# Mutating a minibinder against a DUF2255 family protein

The target, a DUF2255 family protein from Flavobacteriaceae: MNTNEKFPADLYTYMKEHTLMEVKGGTTRPTFLKIWMVEVDGRVFARSWNKSERSWFTEFLRTGVGEIKYGDTIMKVKGKKIAAEDPVNPRISEAYLKKYNQPQNLPYAEGISKPEYFDYTMEFFPDPDNTV

The starting 94-residue minibinder: MSKLEQMKEIARELLEFMQKELEEHEKKKGSPLEYVSRQAYYITVIEDLKALLKNDNEEEYLEELGSIVRKAKKQIKSERVDELYNRFMEVKNQ

Backbone model:
Amino acid sequence: MNTNEKFPADLYTYMKEHTLMEVKGGTTRPTFLKIWMVEVDGRVFARSWNKSERSWFTEFLRTGVGEIKYGDTIMKVKGKKIAAEDPVNPRISEAYLKKYNQPQNLPYAEGISKPEYFDYTMEFFPDPDNTV
Amino acid sequence: MSKLEQMKEIARELLEFMQKELEEHEKKKGSPLEYVSRQAYYITVIEDLKALLKNDNEEEYLEELGSIVRKAKKQIKSERVDELYNRFMEVKNQ
């Protein structure tokens, strides 16, 4: 049970200062993928613009594990899909709209905030085996 | 050519196409979300095709290559992709 797991403070600082984070789903992929990522009350989430098609989201669904890279730091993480009816979903949408409010980003923040994306939401947790 | 060898040839041609698409994509500027999401798709499919090409299991090719070409046809408006999809369907029905 991951009740007390928080990410290191530098991950949250990085997320506030940068539009992109990097992820790998599973344990076999060679390349980090750039994605949008948001935080709600210390919890870390990403939605898949590609939904369930071949992507980092599919790898996390299949394996439950992966990595987040921010700057030069790599962390092992677990990923759990958020149920579409989870009450956190509206707060995740608000986080996207707040973080990605620049004119060039706003249409996509509005898009990924829609209920159709609630079923394509992953929550990330630090993996206890962070020794990479 | 065997069914497996025909599917391997389709996979090699699709890999070459996707590598070219990624290269061209990286020259463009688009919206940050759409740009990075498309880049991620190309990278993921390239990795899947490279992994598939290391395998000689005919049933895996039918399943995996079929999944890859169907998604490519949906995601990419291209005569080349349509050709590769049609060739896969012909091989599948042999």

Binder helix 2 runs from an aromatic patch (target W36, W49 and Y108), across a strand (target L33 and K34), to two loop arginines (target R29 and R54). Binder helix 3 lies against target E53 and R54. Below, residues belong to the binder unless marked as the target's.

Every structure and effect on binding here is a computational prediction, not a measurement. Each mutant is compared with the parent sequence, the best design so far, and its mutations carry forward only where stated.

## The central strand and its flanks

True or false: V36→S with D48→Y changes binding very little.

Result: False; predicted binding deteriorates sharply. In the parent, V36 rests against target L20 and K34, and D48 forms salt bridges with both target arginines. The mutant cannot be placed reliably, so lost packing and lost charge pairing are only suspected causes.

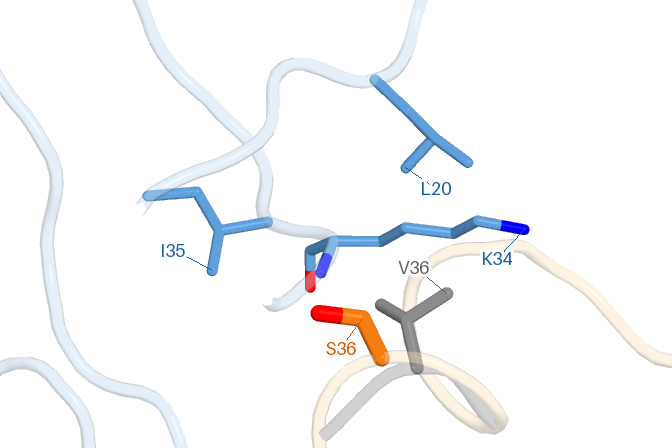
V36→S laid onto the parent's pose near target L20, K34 and I35, with the old side chain gray, the new orange and the target blue. Throughout, dashed lines are the polar contacts of just the one model drawn; the text counts only contacts that most of the models share.

Are S31→E, S37→T and T44→I together affinity-enhancing, affinity-reducing or affinity-neutral?

Result: Affinity-enhancing, as modelled; this becomes the parent sequence. Position 31, formerly grazing target Q104, now hydrogen-bonds to target T19 and touches target L20. T37 trades a backbone hydrogen bond to target N50 for packing, and I44 adds target L33 and S55. Any of these may contribute.

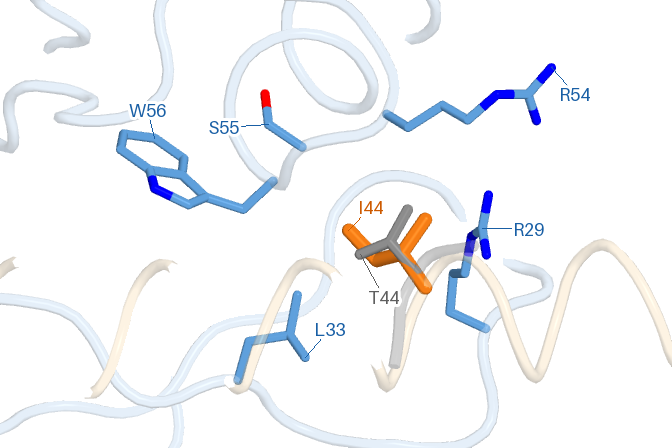
T44→I among target R29, L33, R54 and S55.

Say we introduce E34→A, E64→K and K73→H. Gain, loss or no real change?

Result: A predicted loss. A34 still touches target Y108, and position 73 stays off the interface. K64 gives up the salt bridge to target R54, and I44 also loses that arginine, suggesting that the charge reversal unsettles it.

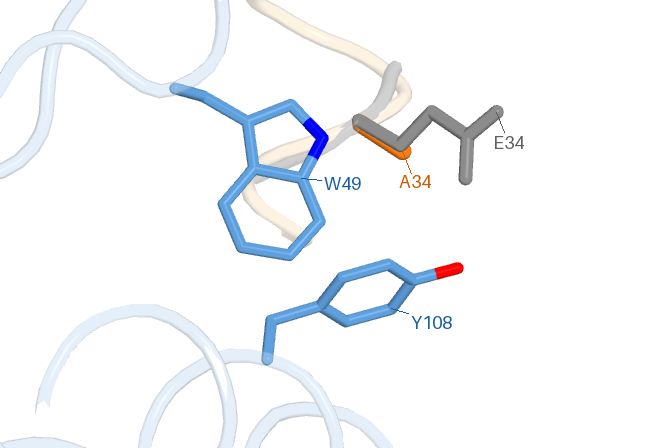
E34→A beside target W49 and Y108.

Could you tell me whether A40→W with E64→Q improves affinity?

Result: No, predicted affinity drops steeply, and no dependable binding arrangement emerges. The small A40 sits against target L33, where tryptophan probably cannot fit. Neutral glutamine also cannot replace the E64 salt bridge to target R54.

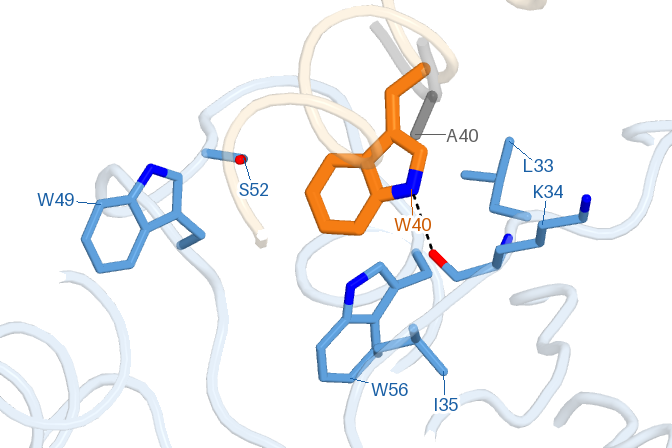
A40→W among target L33, K34, I35, W49 and W56.

How would you describe the impact of I44→T with K71→D?

Result: Positive, by prediction; this becomes the parent sequence. D71 keeps a hydrogen bond to the target E53 backbone, adds one to target S52 and touches target R54, while Y41 and Q75 settle against target S52. These gains apparently outweigh the like charge of target E53 and the reduced packing of the restored T44.

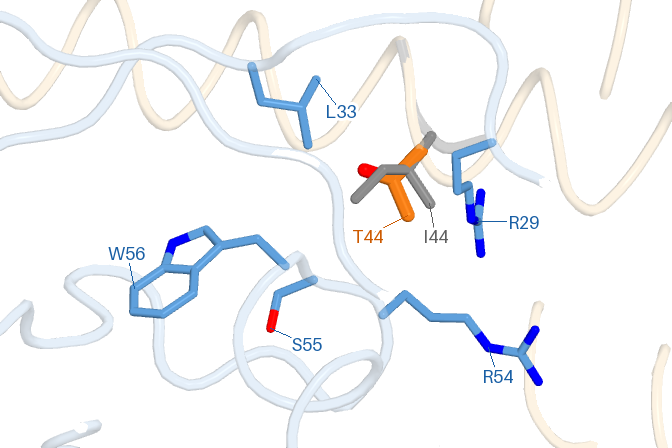
I44→T among target R29, L33, R54 and S55.

## The aromatic patch and the target loops

Should I prioritize L33→P with Y41→H?

Result: No; computed binding falls. P33 still meets all three residues of the aromatic patch, but proline lacks a backbone NH and may strain helix 2. H41 only brushes target S52, where tyrosine packs in the parent.

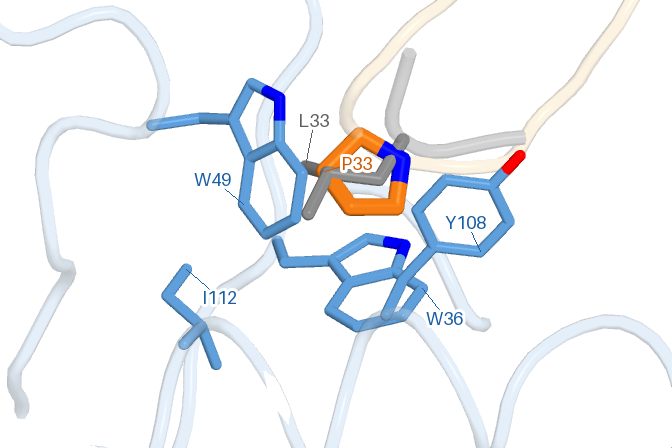
L33→P against target W36, W49, Y108 and I112.

True or false: V36→T with E64→S changes binding very little.

Result: True, as modelled. Threonine resembles valine in shape and preserves contact with target L20 and K34. S64 loses the salt bridge to target R54, which therefore seems dispensable in this parent.

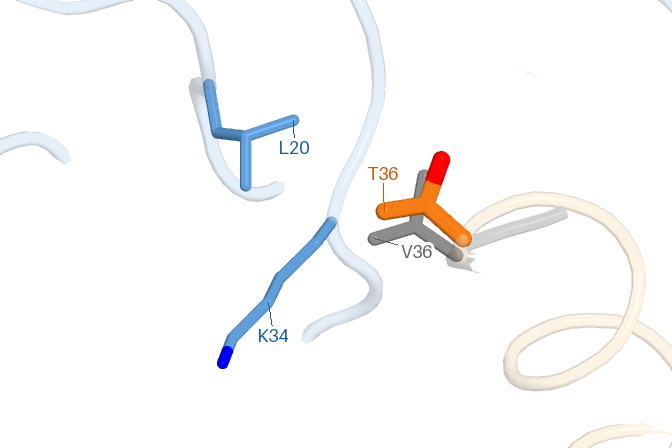
V36→T beside target L20 and K34.

Is A40→Y with D48→K affinity-enhancing, affinity-reducing or affinity-neutral?

Result: Strongly affinity-reducing in the prediction, with no trustworthy placement of the binder. Tyrosine probably crowds target L33 where alanine fits, and lysine puts a positive charge where D48 pairs with target R29 and R54. Either could suffice.

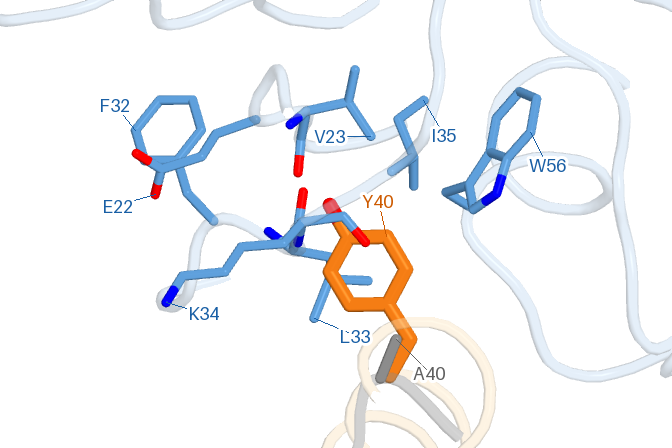
A40→Y laid onto the parent's pose near target F32, L33, K34 and W56.

Say we engineer in E34→Q and D71→K. Gain, loss or no real change?

Result: A computed loss. Position 34 switches its hydrogen bond from target W49 to target Y108. K71 gains a salt bridge to target E53, but positions 41, 71 and 75 all lose hold of target S52, which may matter more than the charge pair.

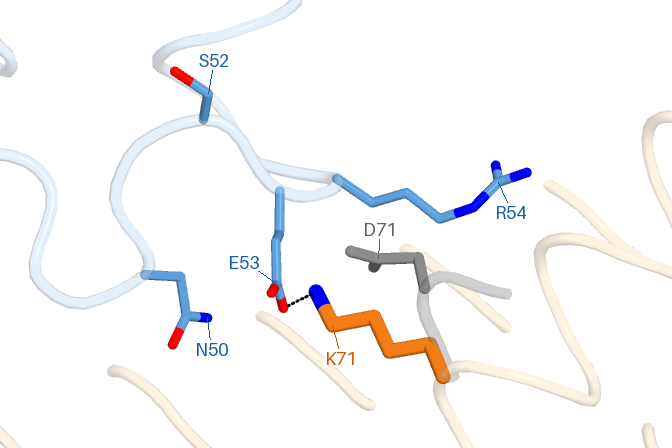
D71→K near target N50, S52, E53 and R54.

Does E31→N with A40→E improve affinity?

Result: No, predicted affinity drops. N31 gains a hydrogen bond to target Y108, and E40 reaches beyond target L33 to target S55 and W56. Confining a charge in alanine's space may cost more than these contacts repay. E34 also loses its hydrogen bond to target W49.

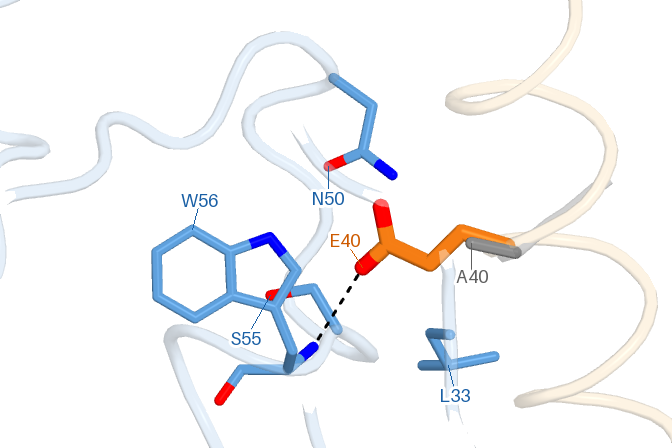
A40→E among target L33, N50, S55 and W56.

What is the impact of D48→Y, I68→D and D71→L?

Result: Very negative, by prediction. Y48 forfeits the salt bridges to target R29 and R54, and L71 loses the hydrogen bonds to target S52 and E53. D68 replaces nonpolar contact with a salt bridge to target R54, apparently too little compensation.

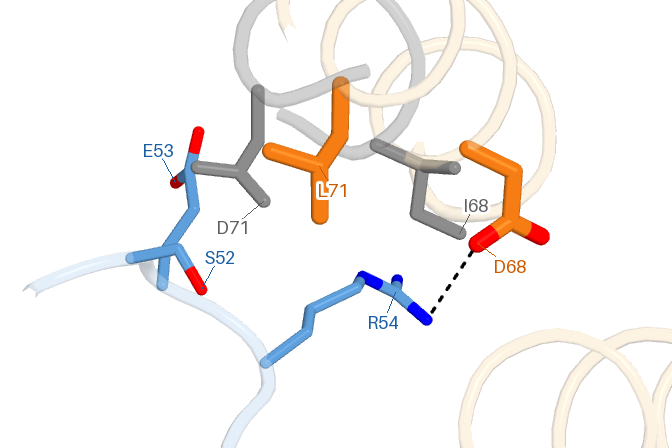
D71→L and I68→D beside target S52, E53 and R54.

Should I prioritize T37→S with Q39→E?

Result: No particular reason; expected binding is about the same. S37 keeps its contact with target W49 while losing target N50. Position 39 hardly reaches target K34 in either form, so the added acid forms no salt bridge.

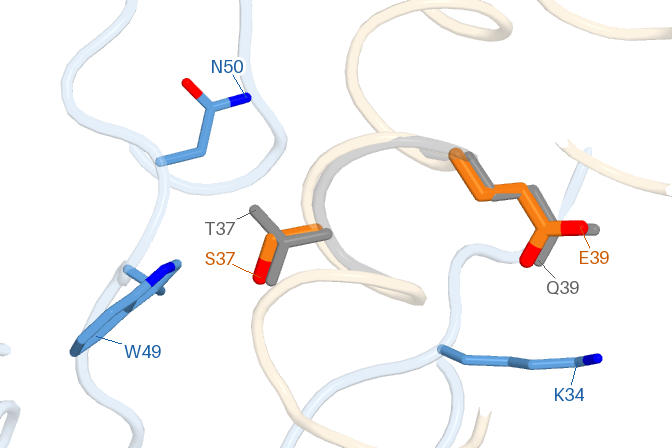
T37→S and Q39→E near target K34, W49 and N50.

True or false: P32→T with Y41→H changes binding very little.

Result: False; predicted binding improves, and this becomes the parent sequence. P32 only skims target Q104 and N105, whereas T32 lies against target Y108. E31 and Q75 gain contacts with target L20 and N50, respectively. H41 loosens its contact with target S52, so T32 looks the likelier contributor, though neither is tested alone.

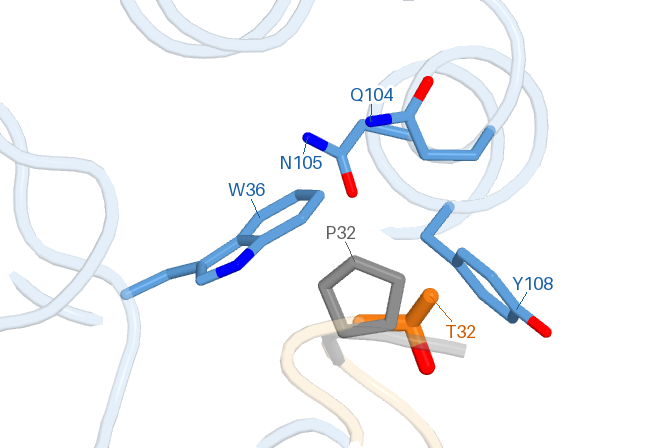
P32→T near target W36, Q104, N105 and Y108.

Is T37→S with Y61→F affinity-enhancing, affinity-reducing or affinity-neutral?

Result: Affinity-neutral, as computed. Position 61 makes no lasting target contact either way. S37 again keeps target W49 and loses target N50, suggesting that threonine's methyl group adds little.

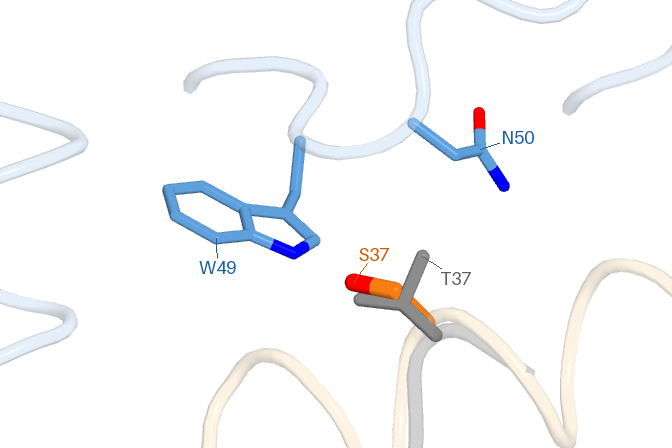
T37→S beside target W49 and N50.

## Around the target arginines

Say we introduce D48→A and E64→R. Gain, loss or no real change?

Result: A predicted loss. Both positions surrender their salt bridges to the target arginines, and E47 loses its own to target R29. Since serine at 64 is tolerated in an earlier parent, the missing D48 or the added positive charge is the more probable cause.

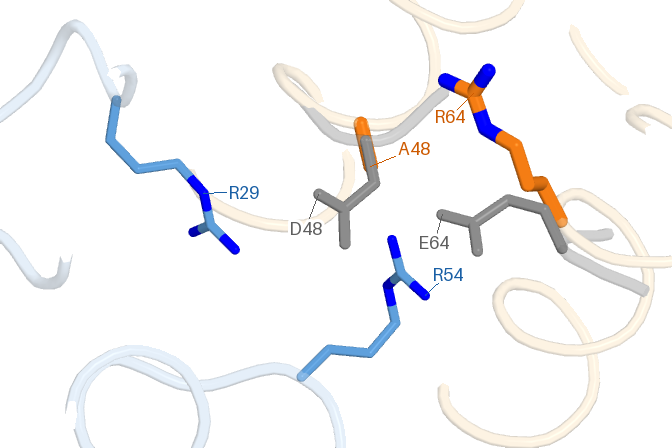
D48→A and E64→R beside target R29 and R54.

Could you tell me whether L33→W with T44→W improves affinity?

Result: No, modelled affinity drops greatly. W33 keeps leucine's partners, and W44 spreads onto target L33, S55, W56 and E59. Yet T32, E34 and T37 lose contacts with target Y108, W49 and N50, respectively, so the bulky rings may disturb how helix 2 sits.

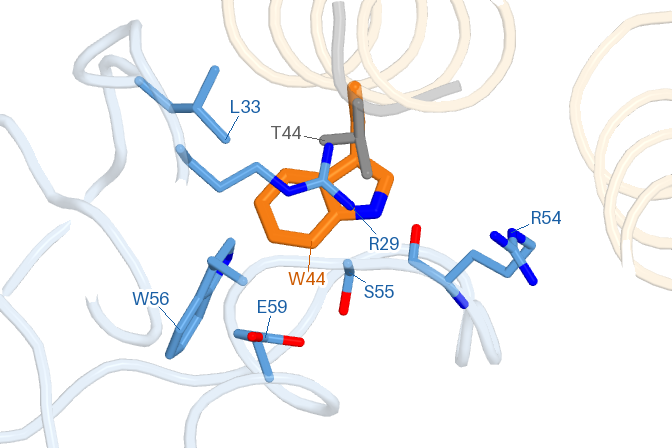
T44→W among target R29, L33, R54, S55, W56 and E59.

How would you describe the impact of V36→L, H41→E and E47→R?

Result: Strongly negative, by prediction. L36 loses target K34, and position 41 remains marginal. R47 pairs with target E59 but faces target R29 with a like charge in place of a salt bridge. That repulsion could explain why T44 and I68 also lose their arginine contacts.

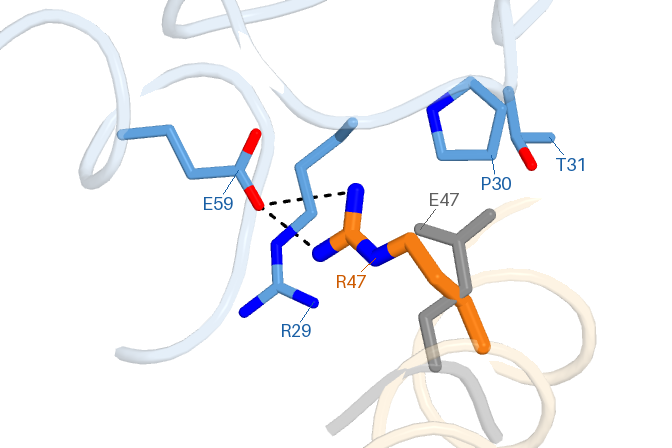
E47→R near target R29, P30, T31 and E59.

## The whole interface

The best design is the P32→T, Y41→H mutant, which also inherits S31→E, S37→T and K71→D. It is predicted to bind far better than the start.

Its sequence: MSKLEQMKEIARELLEFMQKELEEHEKKKGETLEYVTRQAHYITVIEDLKALLKNDNEEEYLEELGSIVRDAKKQIKSERVDELYNRFMEVKNQ

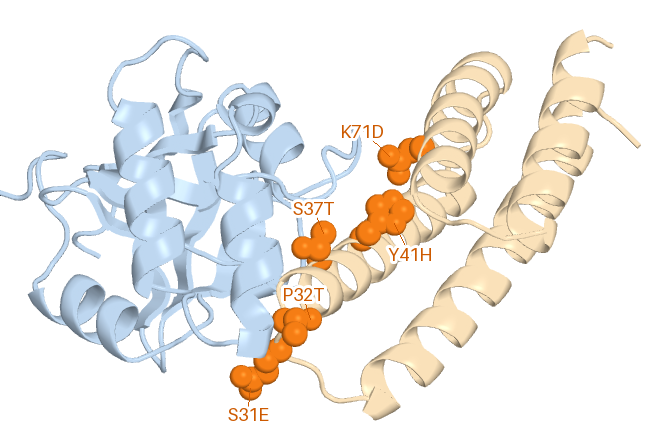
The final complex, with the target pale blue, the binder pale orange and side chains that differ from the start as orange spheres.

Around the aromatic patch, the predictions favor leucine at 33, threonine at 32 against target Y108, and glutamate at 34 hydrogen-bonded to target W49. Nearby, E31 meets target L20, valine or threonine suits 36, and threonine or serine suits 37. Along the strand, they favor alanine at 40 and a modest side chain, threonine or isoleucine, at 44.

At the target loops, they favor acids at 47 and 48 for the arginines, isoleucine at 68 against target R54, and aspartate at 71 for target S52. Position 64 tolerates serine in place of glutamate.

Because the mutations come in groups, these preferences are inferences. On that basis, the predictions argue against positive charge at 47, 48 or 64, bulk or charge at 40, tyrosine at 48, proline at 33, and tryptophans at 33 and 44 together, even when such changes add contacts.